Side-chain swaps in an antibody Fv against an Actinomycetota MoaD/ThiS family protein

A phenylalanine, set between two prolines and the closing Ala-Gly-Gly, was the most distinctive residue of the site on the target, a MoaD/ThiS family protein from Actinomycetota. All structures and binding effects described here were computed, not measured.

Target sequence: MITVRFFAAAADAAGTESLELDASGLESVGAVAEQLADRFGGELRRVIDRSSFLLNGERVETVHSIAPGDAIDVLPPFAGG

Starting Fv: VH: QVQLQESGAELVRPGASVKLSCKASGYTSTDYYINWVKQRPGQGLEWIGNIYLGDGETNYNQKFKDKATLTVDKSSNTAYIQLSSPTSEDSAVYYCTRLDSVTSYWGQGTTLTVSA VL: DIQLTQSPALMSASPGEKVTMTCSASSSVMFAYWYQQKPRSSPKPWIYLTSRLYSGVPARFSGSGSGTSYSLTISSMEAEDAATYYCQQGMESPLTFGGGTKLELK

Co-folded model of the target and the binder:
């Protein structure tokens, strides 16, 4: 299980500020992001495609691996719109 | 290495059209926003707006909606700001910057002087 | 629009003194961002996500806060720290900056 937190426009698009995700079979931050985009549809996909990510509070690229108990923060761009 | 190179200082008369440029280098991607920030002499910083280099999507500070027009040339990785009907109140340093929640790169600034 | 009010507008400190300046938001923001600017130079990114230092920023700097109240602290003033510091929010469009705190060497 991993925790995903959504901020600002990402939270609006996801309809929640956080969720727990069964990430069995997902190997990277990017894989998690893609699954979330698939699950929540086009508006979250648009926002997530332009977002930055923290893994356990540290800035990471989407290729970064994940592990059980990890926390991912989805930080949208400043545009707000 | 990422660099934002802004165009050179401009001296214009009131009402003369002016267009400033910001060339991004050190990237092959266009998947980011270029922001424009105004700073009048001895004053603070005002956000004008931004533009997504990949598709030209714009967001404007409402204060500047009728003053500034943001455009991009994706093939040259260059963003532009055009200022309509400049007045002395438009005299400032204009910064282009790549900003998001974790990234901050700033150009060197372009000084615009509007004089009678 | 979210207004950011920085206090004090002007302050001075001797080498070795602890410096604290504040940034107050008109409504809750999630993170504060800080910039250092010296005369004739562009703003330099200093602190992001409230408390994280950009590369090259001396460890004597720290940031803290939440909600509507944020601060930048220098644990021990050095001559090179004399500059104007701006806070910024990115929670809502338009992006807004504080009016700045000018820090002078006493």
């Amino acid at each position: 299980m991993i925790t995903v937190r959504f901020f600002a426009a990402a939270a609006d698009a996801a309809g929640t500020e956080s969720l727990e995700l069964d990430a069995s079979g997902l190997e990277s931050v990017g894989a998690v992001a893609e699954q979330l985009a698939d699950r929540f549809g086009g508006e979250l996909r648009r926002v997530i495609d332009r977002s930055s990510f923290l893994l356990n509070g540290e800035r990471v690229e989407t290729v970064h691996s994940i592990a059980p108990g990890d926390a991912i923060d989805v930080l949208p761009p400043f545009a707000g719109g | 290495q990422v660099q934002l190179q802004e165009s050179g200082a401009e001296l214009v008369r009131p009402g003369a059209s002016v267009k400033l440029s910001c060339k991004a280098s050190g990237y092959t991607s266009t998947d980011y926003y270029i922001n424009w920030v105004k700073q009048r002499p001895g004053q603070g910083l005002e956000w004008i707006g931004n533009i997504y280099l990949g598709d030209g999507e714009t967001n404007y500070n409402q204060k500047f909606k009728d003053k500034a027009t943001l455009t991009v040339d994706k093939s040259s990785n260059t963003a532009y700001i055009q200022l309509s009907s400049p007045t002395s109140e438009d005299s400032a340093v204009y910064y282009c910057t790549r900003l998001d929640s974790v990234t901050s790169y700033w150009g060197q600034g372009t000084t615009l002087t509007v004089s009678a | 629009d979210i207004q950011l009010t920085q206090s004090p507008a002007l302050m001075s400190a001797s080498p070795g003194e602890k410096v604290t300046m504040t940034c107050s938001a008109s409504s809750s923001v999630m993170f504060a961002y800080w910039y250092q600017q010296k005369p004739r130079s562009s703003p330099k990114p200093w602190i992001y996500l409230t408390s994280r230092l950009y590369s090259g920023v001396p460890a004597r700097f720290s940031g803290s806060g939440s909600g509507t109240s944020y601060s930048l602290t220098i644990s021990s003033m050095e001559a090179e720290d004399a500059a104007t510091y701006y806070c910024q929010q990115g929670m809502e469009s338009p992006l807004t900056f504080g009016g700045g705190t000018k820090l002078e060497l006493k």

Residues were numbered sequentially along each chain, not by an antibody scheme. In the starting model, target Phe78 lay against heavy-chain Leu99 and light-chain Tyr33 and Leu95. Heavy-chain Tyr33, Tyr52, Asp55 and Glu57 gathered around target Arg50, on a helix, while the light chain covered the target's strand residues Phe7, Leu54 and Leu75. A script chose the swaps, and each trial was compared with the baseline, the best design up to that point.

1. Heavy-chain Asp100Glu/Ser101Thr, in CDR-H3, ranked lower than the starting design and was discarded. Glu100 kept only a faint contact with target Phe78. Thr101 rested against target Leu75 and Phe78 but lacked the serine's hydrogen bond to the backbone of target Pro76. Both swaps added bulk, which may have fitted poorly so near the target's tail, though neither was tested alone.

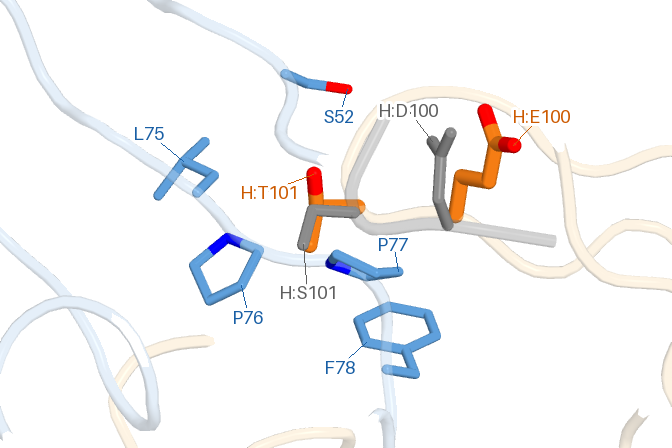
Heavy-chain Asp100Glu/Ser101Thr near target Leu75, Pro76 and Phe78, with old side chains gray, new ones orange and target residues blue. The close-ups each come from a single predicted structure, whose polar contacts are dashed; the text goes by what most predictions agree on, which may be fewer bonds.

2. Heavy-chain Asp100Gln/Ser101Lys gave a large predicted loss and was not kept. Neither new residue could be placed reliably, so there were no contacts to compare with those of the serine at target Leu75 and Pro76. A long, charged lysine plausibly suited this nonpolar patch badly.

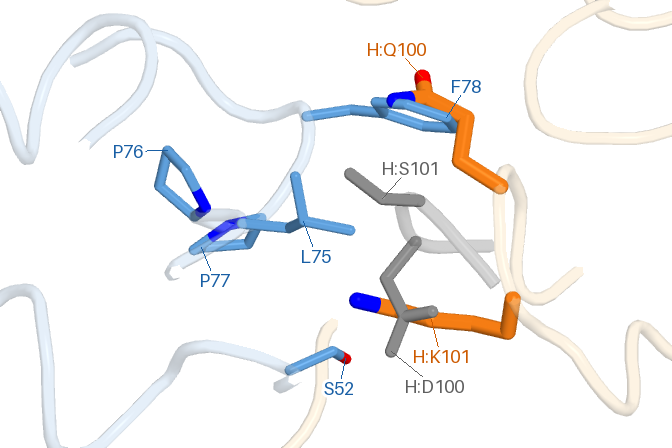
Heavy-chain Asp100Gln/Ser101Lys, laid onto the baseline pose, near target Leu75, Pro76 and Phe78.

3. With heavy-chain Thr103Glu, also in CDR-H3, the design ranked about the same, and the baseline stood. A hydrogen bond to target Arg59 gave way to packing and a salt bridge with the same residue. The cost of stripping water from the charges may have offset their attraction.

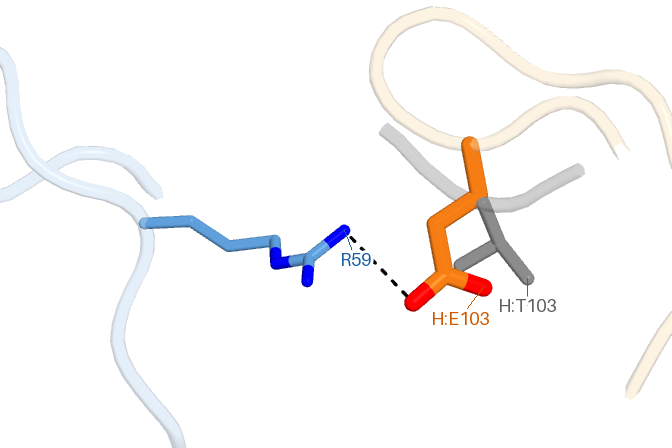
Heavy-chain Thr103Glu beside target Arg59.

4. Heavy-chain Leu99Val in CDR-H3, together with light-chain Gly90Ser in CDR-L3, was predicted to weaken binding and was dropped. Valine still met target Phe78, and serine pressed against that residue where glycine had only grazed it. Shortening one side of the pocket while filling another may have spoiled the fit around the ring, despite the added contact.

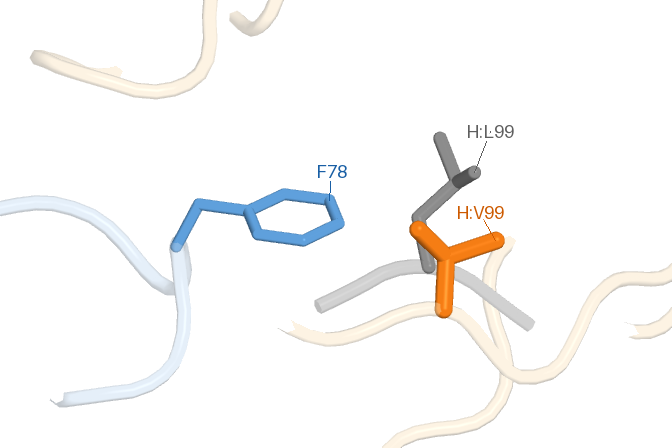
Heavy-chain Leu99Val beside target Phe78.

5. Light-chain Gln88Leu, in CDR-L3, left the ranking essentially unchanged and was not adopted. Both side chains lay at the edge of contact with target Phe78, which probably limited the value of a more hydrophobic one. A backbone hydrogen bond appeared between light-chain Gly90 and target Ala79 without evident benefit.

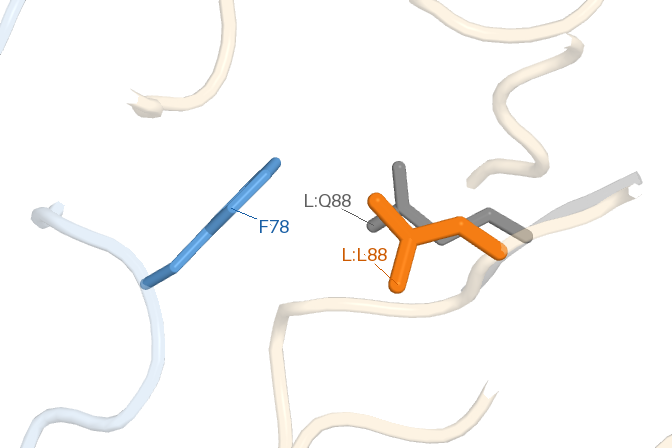
Light-chain Gln88Leu near target Phe78.

6. Light-chain Met30Leu/Leu95Tyr, in CDR-L1 and CDR-L3, produced a predicted loss, so the baseline remained. Leu30 gave up the methionine's packing against target Phe7 and merely brushed target Ala8. Tyr95 still lay against target Phe78, and heavy-chain Asp100 gained contact with target Pro77. Either the lost packing or the bulkier pocket wall could have been responsible.

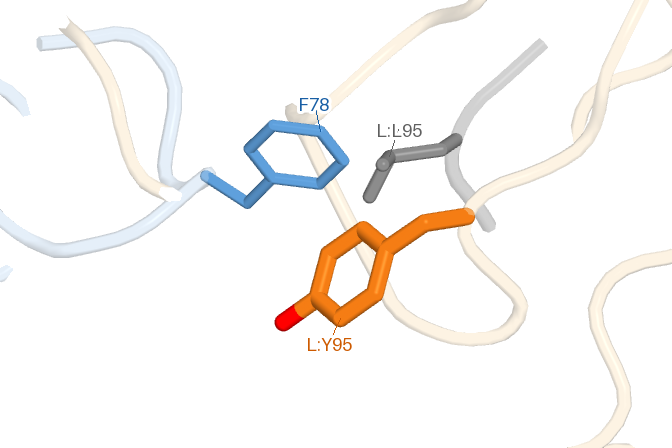
Light-chain Leu95Tyr beside target Phe78.

7. Light-chain Met30Glu ranked higher and became the baseline. Like methionine, glutamate lay along target Phe7, and it added a hydrogen bond to the backbone of target Ala8. Its unbranched stem apparently preserved the packing while delivering a polar tip to the neighboring loop. As the only swap, it could be credited with the predicted gain.

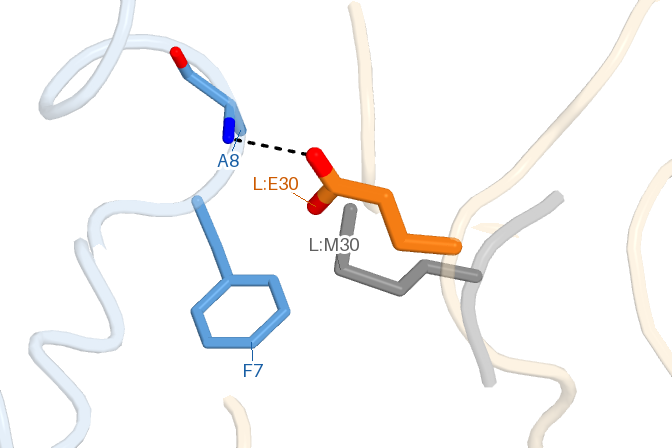
Light-chain Met30Glu with target Phe7 and Ala8.

8. Light-chain Leu49Trp, in CDR-L2, ranked far lower and was rejected. Tryptophan contacted target Leu54 and Leu75 as leucine had, but other interactions disappeared. Heavy-chain Ser101 lost its packing with target Leu75 and its hydrogen bond to target Pro76, and light-chain Glu30 came away from target Phe7. The large indole probably wedged the two surfaces apart.

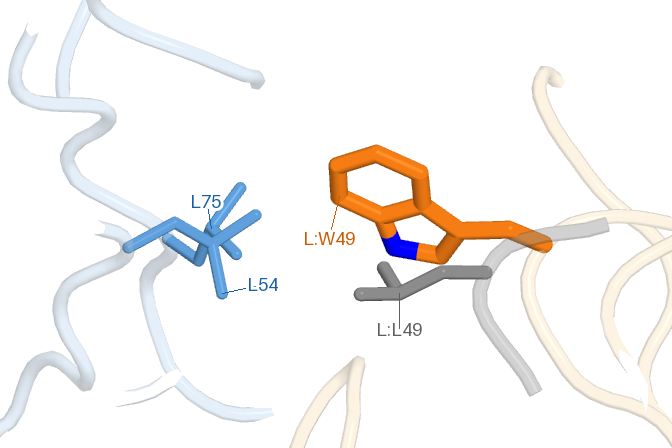
Light-chain Leu49Trp with target Leu54 and Leu75.

9. Heavy-chain Tyr52Arg/Asn59Asp, in CDR-H2, was predicted to weaken binding and was set aside. Arg52 still contacted target Arg50, but it placed a positive charge beside another, a likely source of repulsion. Heavy-chain Tyr33, Trp47 and Ser101 lost packing against target Arg50, Ala79 and Leu75, respectively. Contact between Asp59 and target Gly80, and a backbone hydrogen bond between light-chain Gly90 and target Ala79, evidently did not compensate.

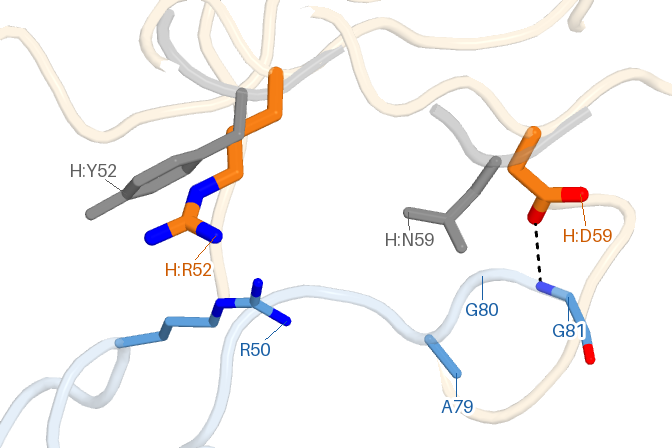
Heavy-chain Tyr52Arg/Asn59Asp with target Arg50, Ala79, Gly80 and Gly81.

10. Heavy-chain Tyr33Trp/Tyr52Thr, in CDR-H1 and CDR-H2, ranked lower and was not retained. Both tyrosines had lain against target Arg50, with Tyr33 also hydrogen bonding to it. Trp33 met target Gly81 instead, Thr52 made no consistent contact, and heavy-chain Asp55 lost its salt bridge. Dismantling the group around the arginine seemed to outweigh new contacts elsewhere, such as a hydrogen bond from heavy-chain Asn59 to target Gly80.

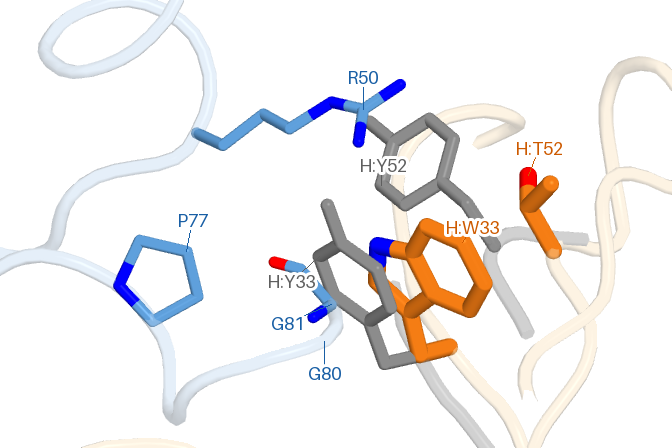
Heavy-chain Tyr33Trp/Tyr52Thr with target Arg50, Pro77, Gly80 and Gly81.

11. Light-chain Arg52Lys/Met91Phe, in CDR-L2 and CDR-L3, brought a predicted gain, and both swaps were carried forward. Lysine preserved the arginine's hydrogen bond to the backbone of target Gly57. Phenylalanine settled against target Ala8, which methionine had scarcely reached. Firmer packing by the rigid ring was a reasonable explanation, although the two swaps were not separated.

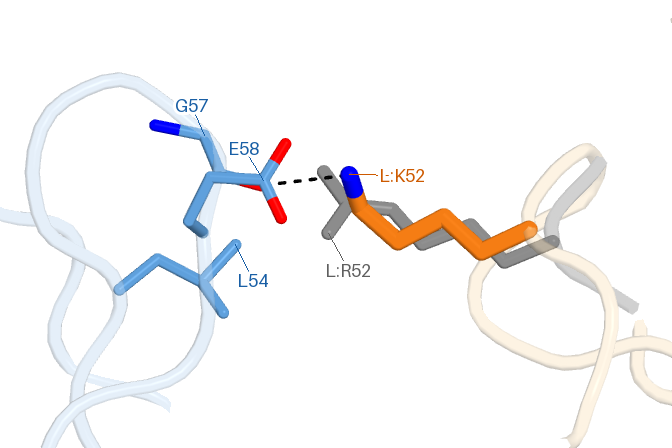
Light-chain Arg52Lys with target Leu54, Gly57 and Glu58.

12. Heavy-chain Ser29Phe, in CDR-H1, made no appreciable difference to the ranking and was left out. Neither residue contacted the target consistently, so the added ring presumably had no target surface to cover.

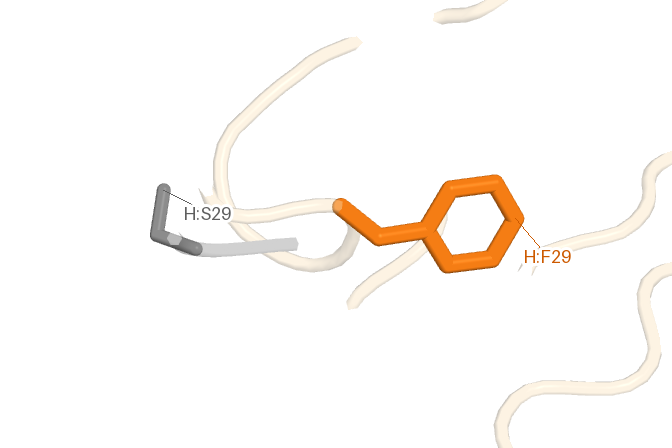
Heavy-chain Ser29Phe, with the old binder laid onto the new pose and no target residue near enough to draw.

13. Heavy-chain Leu53Pro in CDR-H2, with light-chain Leu49Val in CDR-L2, was predicted to strengthen binding, and the pair joined the baseline. Heavy-chain position 53 had no stable target contact before or after. Val49 only skimmed target Leu54 and Leu75, where leucine had packed, while light-chain Lys52 gained a salt bridge with target Glu58. A smaller residue may have let the loop seat better, consistent with the tryptophan result, but an indirect effect of the proline remained possible.

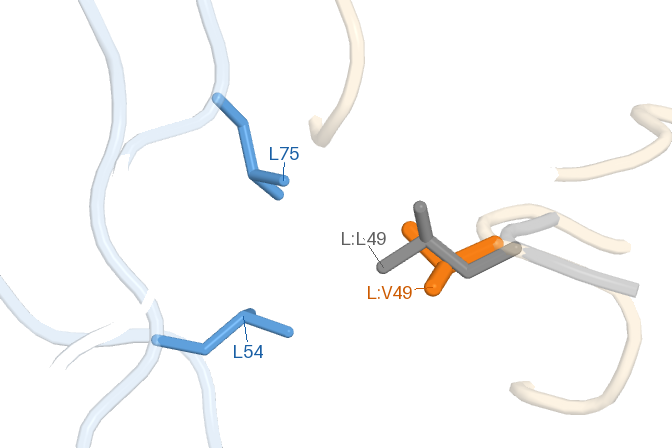
Light-chain Leu49Val with target Leu54 and Leu75.

14. Heavy-chain Tyr52Ile/Ser101Glu ranked far below the baseline and was discarded. Isoleucine maintained contact with target Arg50. Glutamate lay against target Leu75, Pro76 and Phe78 without the serine's hydrogen bond, probably burying a charge in a cramped, nonpolar spot. Heavy-chain Trp47 and light-chain Ser93 also lost their packing with target Ala79, as did light-chain Phe91 with target Ala8.

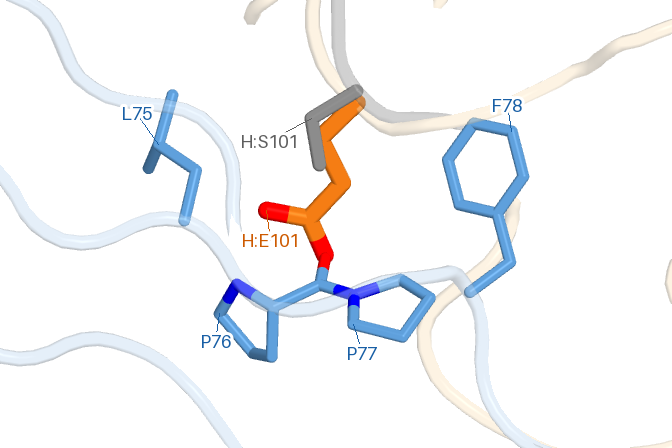
Heavy-chain Ser101Glu with target Leu75, Pro76, Pro77 and Phe78.

15. For light-chain Gly90Asp/Phe91Tyr, the predicted loss was large, and the baseline held. Asp90 pressed against target Phe78, while heavy-chain Leu99 and light-chain Tyr33 lost that residue and heavy-chain Trp47 switched to it from target Ala79. Tyr91 lacked the phenylalanine's contact with target Ala8 and found no lasting substitute. The pattern suggested that the aspartate displaced the target's ring from its pocket, though the tyrosine hydroxyl may have contributed.

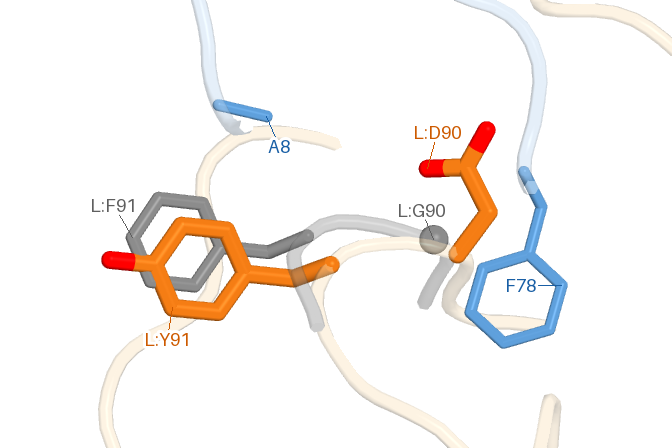
Light-chain Gly90Asp/Phe91Tyr with target Ala8 and Phe78.

16. Heavy-chain Ser101Ala, combined with light-chain Glu92His in CDR-L3, ranked higher and became the baseline. Alanine kept the packing with target Leu75 and Phe78 but gave up the hydrogen bond to target Pro76, and light-chain position 92 still made no persistent contact. Light-chain Phe91 now reached target Leu75 and Pro76, and light-chain Gly90 formed a backbone hydrogen bond with target Ala79. Hydrogen bonds from heavy-chain Asn59 to target Ala79 and from light-chain Glu30 to target Ala8 disappeared. Closer nonpolar packing may have outweighed these losses, with the share of each swap unresolved.

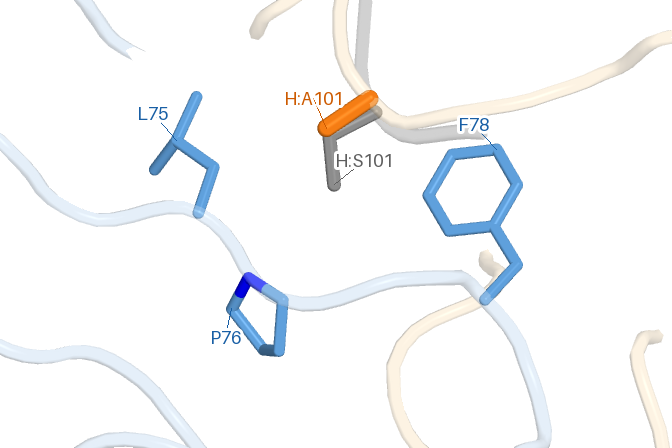
Heavy-chain Ser101Ala with target Leu75, Pro76 and Phe78.

17. Light-chain Tyr33Arg/Phe91Leu, in CDR-L1 and CDR-L3, was predicted to weaken binding and was not kept. Both new residues contacted target Phe78, but leucine no longer covered target Ala8 or Leu75. Light-chain Lys52 also lost its hydrogen bond to target Gly57. Reduced coverage, a charge in the hydrophobic pocket wall, or both could have explained the result.

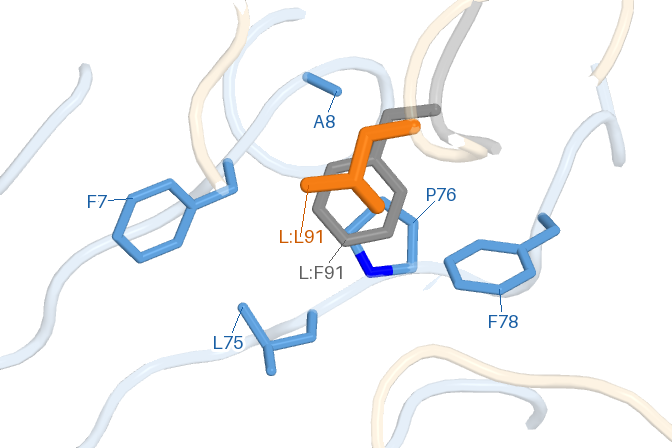
Light-chain Phe91Leu with target Ala8, Leu75, Pro76 and Phe78.

18. Light-chain Phe31Leu/Phe91Pro, in the same two loops, ranked lower and was rejected. Leu31 hardly reached target Phe7 and Leu75, against which the ring had rested, and Pro91 retained only glancing contact with target Ala8 and Phe78. The backbone hydrogen bond between light-chain Gly90 and target Ala79 was lost as well. The smaller residues probably left the surface underfilled, and proline may have reshaped its loop.

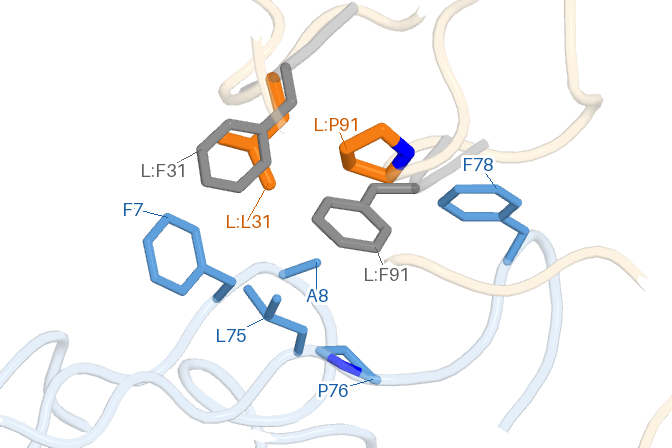
Light-chain Phe31Leu/Phe91Pro with target Phe7, Ala8, Leu75, Pro76 and Phe78.

The best design overall came from trial 16. It ranked far higher than the start and had a confidently predicted interface. It carried heavy-chain Leu53Pro/Ser101Ala and light-chain Met30Glu/Leu49Val/Arg52Lys/Met91Phe/Glu92His.

Final Fv: VH: QVQLQESGAELVRPGASVKLSCKASGYTSTDYYINWVKQRPGQGLEWIGNIYPGDGETNYNQKFKDKATLTVDKSSNTAYIQLSSPTSEDSAVYYCTRLDAVTSYWGQGTTLTVSA VL: DIQLTQSPALMSASPGEKVTMTCSASSSVEFAYWYQQKPRSSPKPWIYVTSKLYSGVPARFSGSGSGTSYSLTISSMEAEDAATYYCQQGFHSPLTFGGGTKLELK

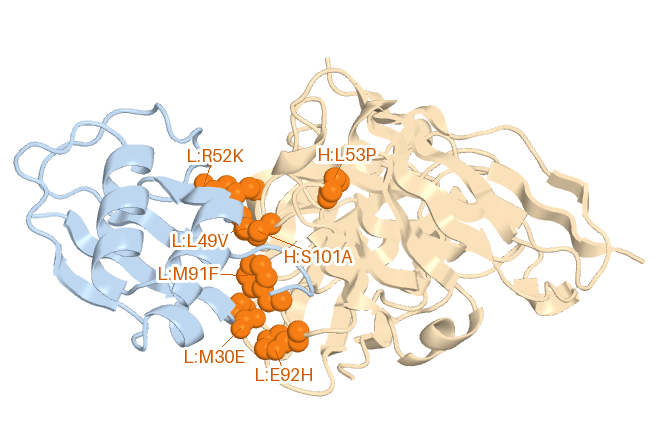
The whole final complex, with the target pale blue, the binder pale orange and side chains that differ from the start as orange spheres.

The predictions favored an uncharged, largely hydrophobic pocket for target Phe78, lined by heavy-chain Leu99 and Ala101 and light-chain Tyr33, Phe91 and Leu95, with glycine leaving room at light-chain position 90. Over the adjoining surface of target Phe7, Ala8 and Leu75, they favored phenylalanines at light-chain positions 31 and 91 and a glutamate at position 30. Target Arg50 was best matched by aromatic and acidic partners, namely heavy-chain Tyr33, Tyr52, Asp55 and Glu57, the last also pairing with target Arg46. Light-chain Lys52 supplied a hydrogen-bond donor for target Gly57 and a positive charge for target Glu58.

Small side chains were preferred at heavy-chain position 101 and light-chain position 49, where alanine and valine featured in the best design. The predictions disfavored bulk at either position, charge around target Phe78, a positive residue beside target Arg50, and replacement of the aromatic residues at the interface. Most of these preferences were inferred from paired swaps, so they were less certain than the single-swap results for light-chain Met30Glu and Leu49Trp. Overall, an added contact appeared to matter less than a fit that let the neighboring residues keep their packing.